# Substitutions in a minibinder against an AIG2-like family protein

The target is an AIG2-like family protein from Rubripirellula.

Target sequence: MNPHVFAYGTLKQGQCRAHLWPAEPISIRPAWIRGCLFDRHDYPAVVAGNGIVVGEIRLFADSDIDRVMTVLDQIEGCHQPGLPNLYDRAVVQAYPYDGEAPDQQTPNAIPMAMANAYFYARDPIADGFRKVVTDGPAVWPTNGSAAK

Starting binder sequence: NERERELRRMAETLARMFHPQFRTLFGDGKATEEQRKAMESFFMGLMKNLAPDDEDFALLVRLFKAALKRVMEE

Modelled complex:
Amino acid sequence: MNPHVFAYGTLKQGQCRAHLWPAEPISIRPAWIRGCLFDRHDYPAVVAGNGIVVGEIRLFADSDIDRVMTVLDQIEGCHQPGLPNLYDRAVVQAYPYDGEAPDQQTPNAIPMAMANAYFYARDPIADGFRKVVTDGPAVWPTNGSAAK
Amino acid sequence: NERERELRRMAETLARMFHPQFRTLFGDGKATEEQRKAMESFFMGLMKNLAPDDEDFALLVRLFKAALKRVMEE
Repeated sequence: MNPHVFAYGTLKQGQCRAHLWPAEPISIRPAWIRGCLFDRHDYPAVVAGNGIVVGEIRLFADSDIDRVMTVLDQIEGCHQPGLPNLYDRAVVQAYPYDGEAPDQQTPNAIPMAMANAYFYARDPIADGFRKVVTDGPAVWPTNGSAAK
Repeated sequence: NERERELRRMAETLARMFHPQFRTLFGDGKATEEQRKAMESFFMGLMKNLAPDDEDFALLVRLFKAALKRVMEE
């Protein structure tokens, strides 16, 4: 199991679901992934795309990662028997985030790890999300509002 | 103590996250026994993964049931 998990929403440090991680990570680092960020009143969604979504990457011990991924699948509505997924889990390239806006055309970006990440499995517009419009990296929460 | 406060916060979060599913399934009394059993199994499994220690698990289950009752009455 890939031991890295990328979080961009309610599971990030200081966000409303951060206390639901079932194990302590070895490390937490700022990171970004390719994607398009969407927001709603309650939680964000990311779909495939060429944008930059900022979050954090968490590294877990091999003894913890299976339980962590089981809990996250339950929380994110992924692989639940008899139900279509709310989010799909994929392993994607994660890049270090240092606070600078990375070049959108960055063949020179140096990756830090492959990480598990959750992508919205439905149409976010149809489910009431609005696309986050930004000139640079997209960060949730979007308007200074912290999720409560 | 600190652990109890953490479990209480977990219980509140889970209750507010999942109460719409509970309201849909149990609000009219139309859930089948199989549906009720599956839902209970799902949440017991989730809470055991969040709180593997037997005493923590028992407390989390109790706090979750209380929190869900409050949220459902709102």

All structures and outcomes here are computed predictions that no experiment has checked.

## Trial 1: R16H

Binder R16, in helix 1, has no stable contact with the target. Adding R16H to the starting design, the initial template, should leave predicted binding about the same. H16 also makes no lasting contact, which probably explains the tolerance. The template is unchanged.

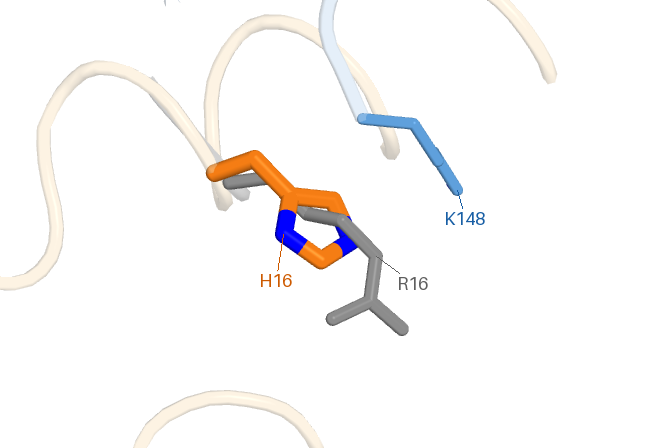
R16H with target K148; close-ups show old side chains in gray, new ones in orange and target residues in blue. Each close-up shows one of several predicted models, with close polar atoms joined by dashes; the discussion ignores those that don't recur across predictions.

## Trial 2: L14M

Binder L14, in helix 1, packs against target L20. The binder bearing L14M is predicted to underperform the template. M14 only grazes that leucine, suggesting that flexible methionine fills this nonpolar spot less well. L14 stays.

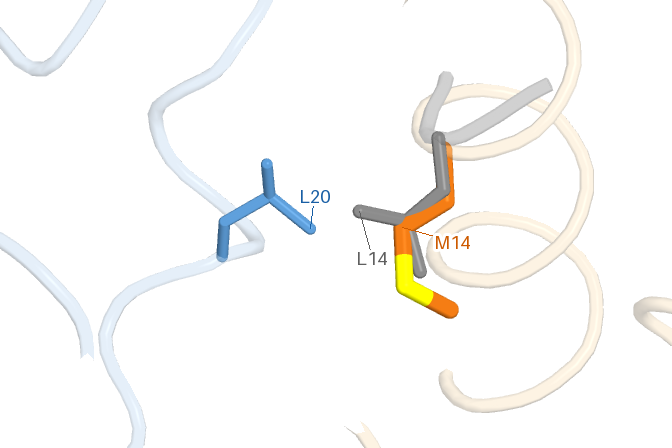
L14M with target L20.

## Trial 3: R9E+F42M+N49L

Binder R9, in helix 1, rests on target H19. In helix 2, F42 lies against target Q74, while N49 packs on target R67 and V71 and has a backbone hydrogen bond with the former. Predicted binding is far looser than the template's, so the set is dropped.

E9 still meets target H19, M42 adds target P81, and L49 packs on target T70 and V71 but loses R67. That loss or the charge reversal at position 9 may contribute, but neither is tested alone.

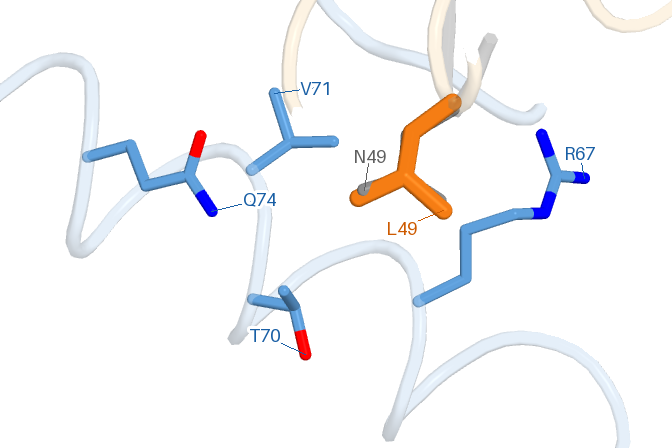
N49L with target R67, T70, V71 and Q74.

## Trial 4: T13V+F18A+N49A

In helix 1, binder T13 hydrogen-bonds to target H19 and packs on it and L20, while F18 grazes target Q74. Binder N49 contacts target R67 and V71. Adding these substitutions is expected to make binding much weaker, and they are discarded.

The model cannot place this binder reliably. Valine lacks threonine's hydroxyl and the alanines remove bulk, but their effects cannot be separated.

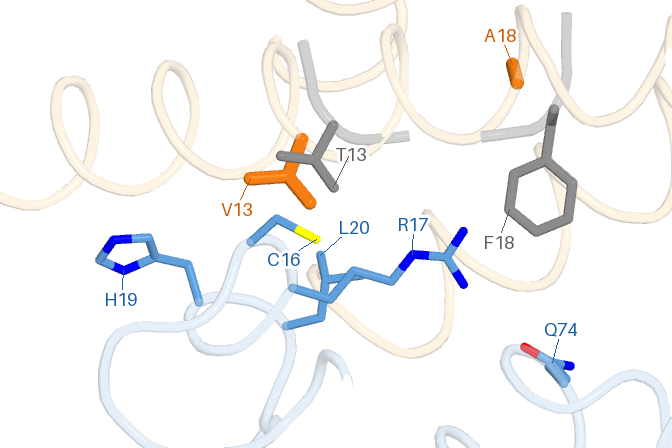
T13V+F18A with target C16, R17, H19, L20 and Q74.

## Trial 5: P52L

Binder P52, in the loop after helix 2, brushes target R67. The binder bearing P52L is expected to underperform the template. L52 finds no stable contact, and binder L50 loses target L20, although F42 gains target Q80. Proline's rigidity may help position the end of the helix, and it is retained.

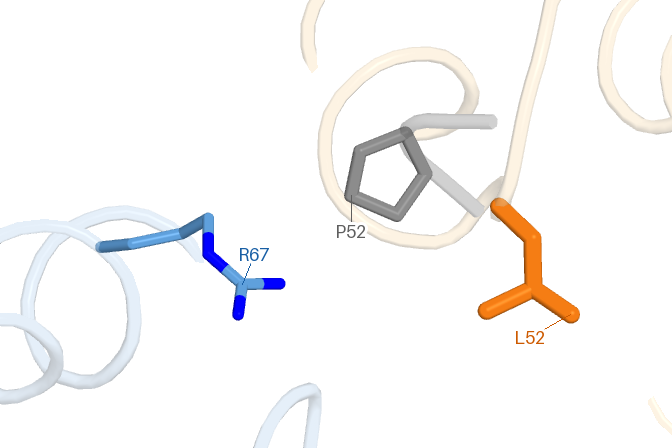
P52L with target R67.

## Trial 6: F42L

Binder F42 packs against target Q74. F42L is predicted to bind more loosely than the template and is not kept. L42 makes a backbone hydrogen bond with target Q74 and packs on target P81 instead. In this pose, the aromatic ring may cover the glutamine better.

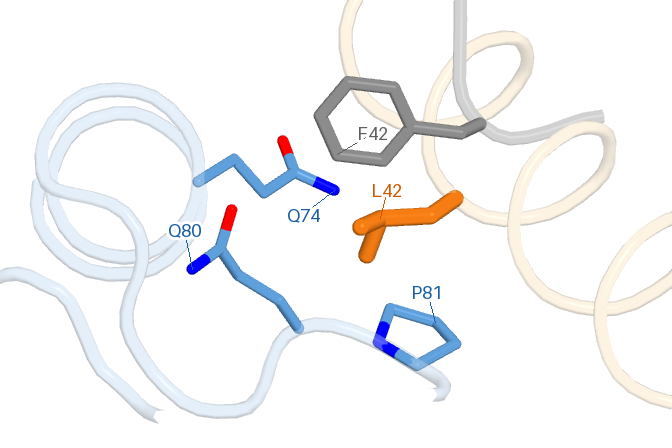
F42L with target Q74, Q80 and P81.

## Trial 7: M10F+F18Y+P52D

Binder M10, in helix 1, packs on target L20, while F18 and P52 lightly touch target Q74 and R67, respectively. Adding this set is predicted to weaken binding greatly, so the template stands.

No reliable pose emerges. Crowding by F10, an added hydroxyl on Y18 and loss of the proline are all possible causes.

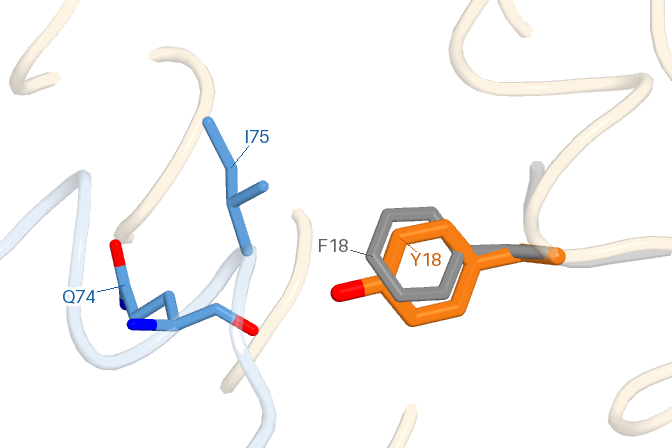
F18Y, overlaid on the template's pose, with target Q74 and I75.

## Trial 8: F42R+N49E+D56E

Binder F42 contacts target Q74, N49 contacts target R67 and V71, and D56, in helix 3, has no steady partner. The binder bearing these substitutions is predicted to fall short of the template and is set aside.

R42 hydrogen-bonds to target Q80 and the backbone of Q74. E49 keeps the backbone bond with target R67 but no longer packs on it, and E56 stays unengaged. The new polar contacts may not repay the lost ring and packing.

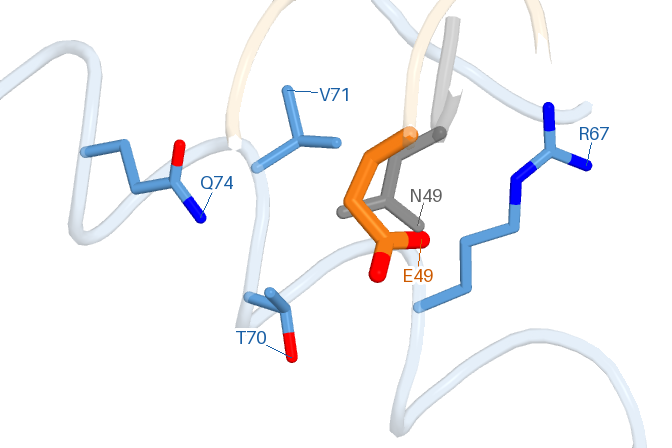
N49E with target R67, T70, V71 and Q74.

## Trial 9: G45S

Binder G45, in helix 2, makes only slight contact with target Q74. G45S is predicted to be a tighter binder and becomes the template. S45 hydrogen-bonds to target Q74, so its small hydroxyl side chain appears well placed to meet the amide. Serine may also steady the helix relative to glycine.

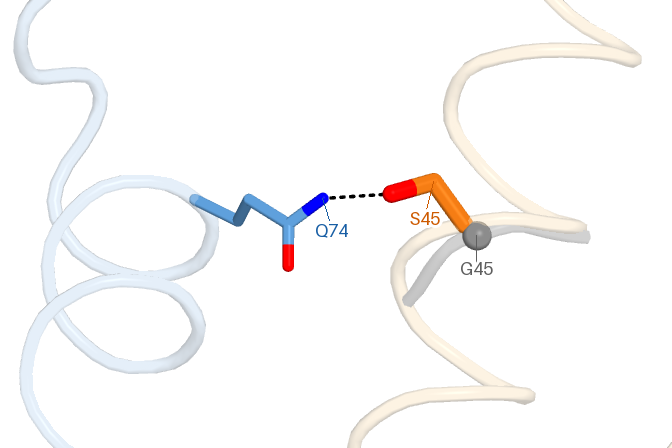
G45S with target Q74.

## Trial 10: F42Q

Binder F42 lies on target Q74, now also the partner of binder S45. Adding F42Q is expected to make binding weaker. Q42 only skims target Q74 and P81, and the S45 hydrogen bond disappears. The ring may hold the target glutamine in position in this pose. The template keeps F42.

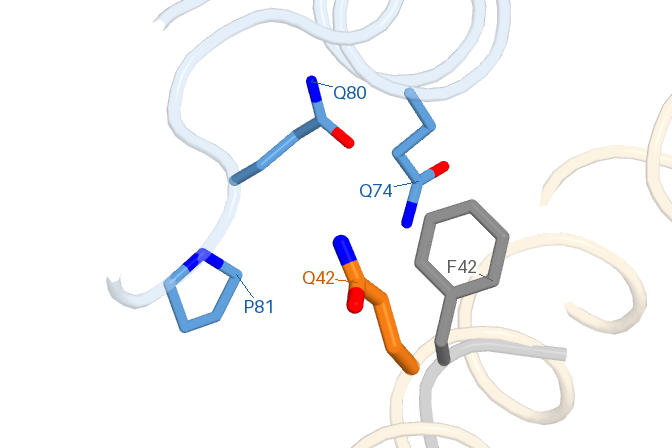
F42Q with target Q74, Q80 and P81.

## Trial 11: R9M+M10R+N49E

Binder R9 packs on and hydrogen-bonds to target H19, M10 touches target L20, and N49 contacts target R67 and V71. The binder bearing this set is predicted to underperform the template by a wide margin and is dropped.

M9 loses the side-chain bond to target H19, R10 bonds to the target backbone at H19 and W21, and E49 adds target T70. Binder S45 also loses its bond to target Q74. These losses, or the charge beside target L20, could be responsible.

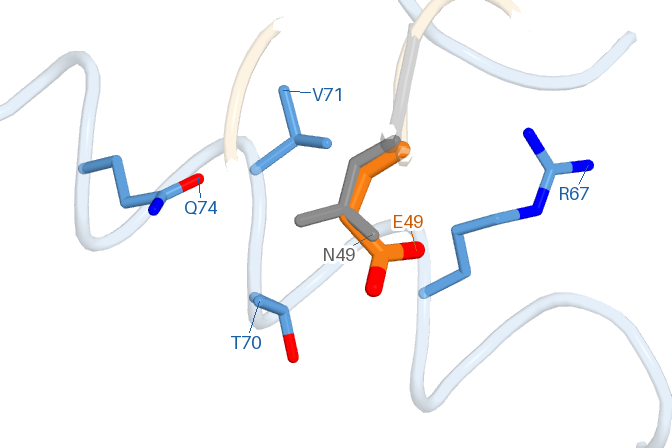
N49E with target R67, T70, V71 and Q74.

## Trial 12: R16H+P20S+F42Q

Binder R16 and P20, both in helix 1, lack stable target contacts, and F42 packs on target Q74. This combination is predicted to bind far more tightly, and it becomes the template.

The pose shifts. H16 remains unengaged, but S20 hydrogen-bonds to target R40 and D42. Binder Q42 bonds to the backbone of target Q74 and packs on target Q80 and L83. Binder Q21 now engages target L86 and the I75 backbone, and binder T24 bonds to target R40. Binder L14 loses its packing on target L20, and binder N49 leaves target R67.

Separately, R16H appears neutral and F42Q unfavorable, which points toward P20S: serine supplies a hydroxyl and frees the backbone from proline's constraint. However, P20S is never tested alone, and the substitutions may depend on one another.

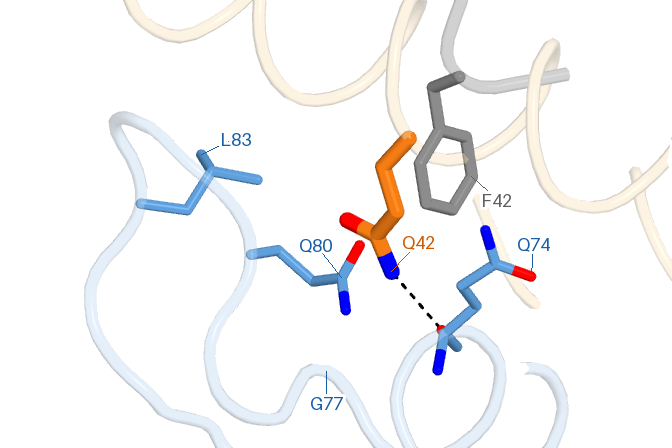
F42Q with target Q74, G77, Q80 and L83.

## Trial 13: L50K

Binder L50, in helix 2, packs against target L20. Adding L50K should make little difference to predicted binding, so L50 stays. K50 keeps that packing and hydrogen-bonds to the target backbone at H19, L20 and W21, while binder L14 regains target L20. Lysine's carbon chain probably stands in for leucine, with the new bonds offsetting the cost of shielding its charge from water.

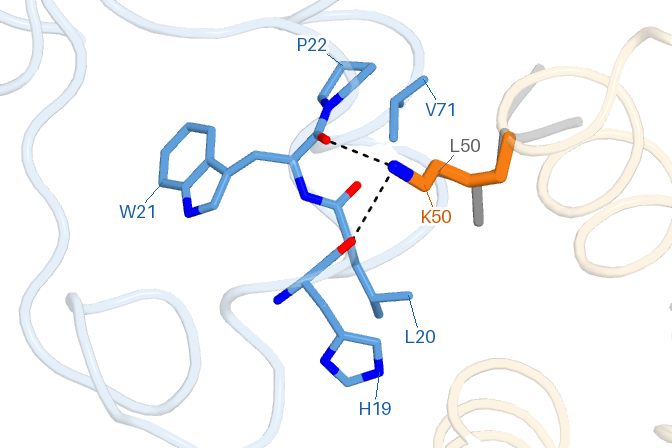
L50K with target H19, L20, W21, P22 and V71.

## Trial 14: R9V+L14F+S45G

Binder R9 rests on target H19, L14 now only grazes target L20, and S45 hydrogen-bonds to target Q74. The binder bearing these substitutions is expected to perform like the template, which is retained.

V9 still packs on target H19, F14 packs on target L20, and binder L50 gains target P22 and V71. G45 gives up the hydrogen bond. Extra nonpolar packing may compensate, or that bond may matter less in the shifted pose.

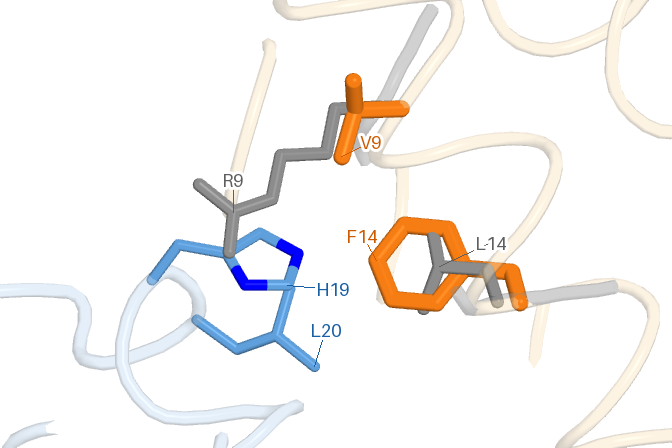
R9V+L14F with target H19 and L20.

## Trial 15: L46R

Binder L46, in helix 2, packs against target Q74 and I75. L46R is predicted to be a much looser binder than the template and is rejected. R46 keeps both contacts and adds a hydrogen bond to the backbone of target Q74. The likely cost is burying a long, charged side chain against isoleucine.

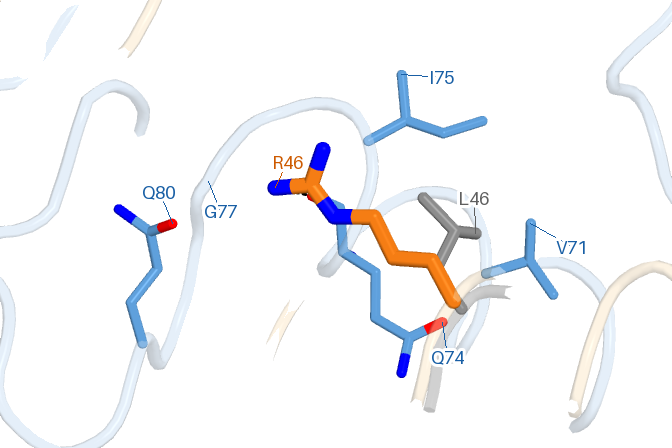
L46R with target V71, Q74, I75, G77 and Q80.

## Trial 16: R9K+L14K+T24S

Binder R9 contacts target H19, and L14 brushes target L20. Binder T24, in helix 1, hydrogen-bonds to target R40 and Y43, packs on target L86 and D127, and has a backbone bond with target R122. Adding this set is expected to make binding much weaker, and it is not adopted.

K9 and K14 pack on target H19 and L20, respectively. S24 retains only the backbone bond, and binder L25 loses target R122. Threonine's methyl group may orient its hydroxyl while providing packing, although the charge at position 14 could also be costly.

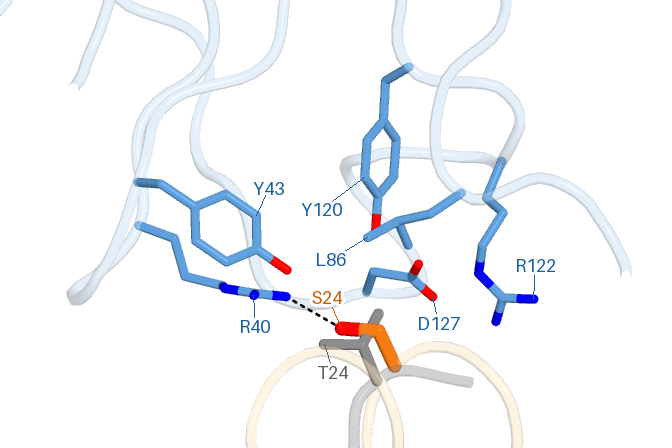
T24S with target R40, Y43, L86, Y120, R122 and D127.

## Final design

The best design is the trial 12 template, carrying R16H+P20S+F42Q+G45S. It has a confidently modelled interface and is predicted to bind far more tightly than the starting design.

Final binder sequence: NERERELRRMAETLAHMFHSQFRTLFGDGKATEEQRKAMESQFMSLMKNLAPDDEDFALLVRLFKAALKRVMEE

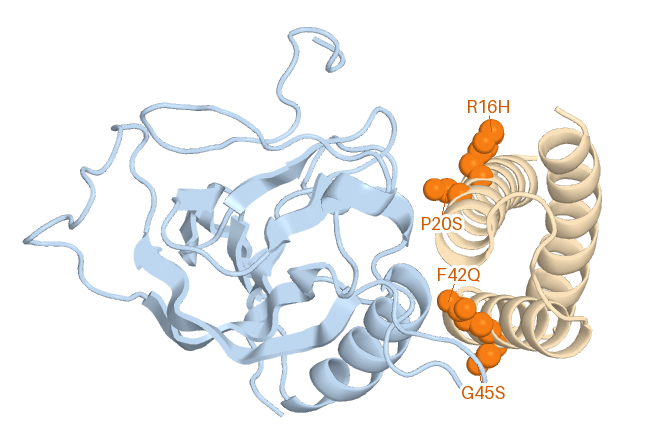
The final complex, with the target in pale blue, the binder in pale orange and side chains that differ from the start as orange spheres.

## What the target wants from a binder

The predictions favor polar side chains along binder helix 1: T13 at target H19, S20 at target R40 and D42, Q21 at the target I75 backbone, and T24 at target R40 and Y43. In helix 2, they favor serine at 45 facing target Q74, though it may be replaceable in the final pose. Glutamine at 42 is favored only alongside R16H+P20S; otherwise phenylalanine fares best.

Nonpolar packing completes the modelled interface. Binder M17, L46 and L50 cover target L20 and I75, while binder L25, F26, A38 and M39 meet the target loop spanning G82 to L86. Position 16 tolerates histidine, and position 50 tolerates lysine.

The predictions argue against arginine at 46 and, in the starting pose, methionine at 14 or leucine at 52. Evidence against changing M10, T13, F18, T24 or N49, or placing lysine at 14, comes only from combined substitutions. An added hydrogen bond does not by itself ensure tighter predicted binding, particularly when it brings a charge into a nonpolar contact.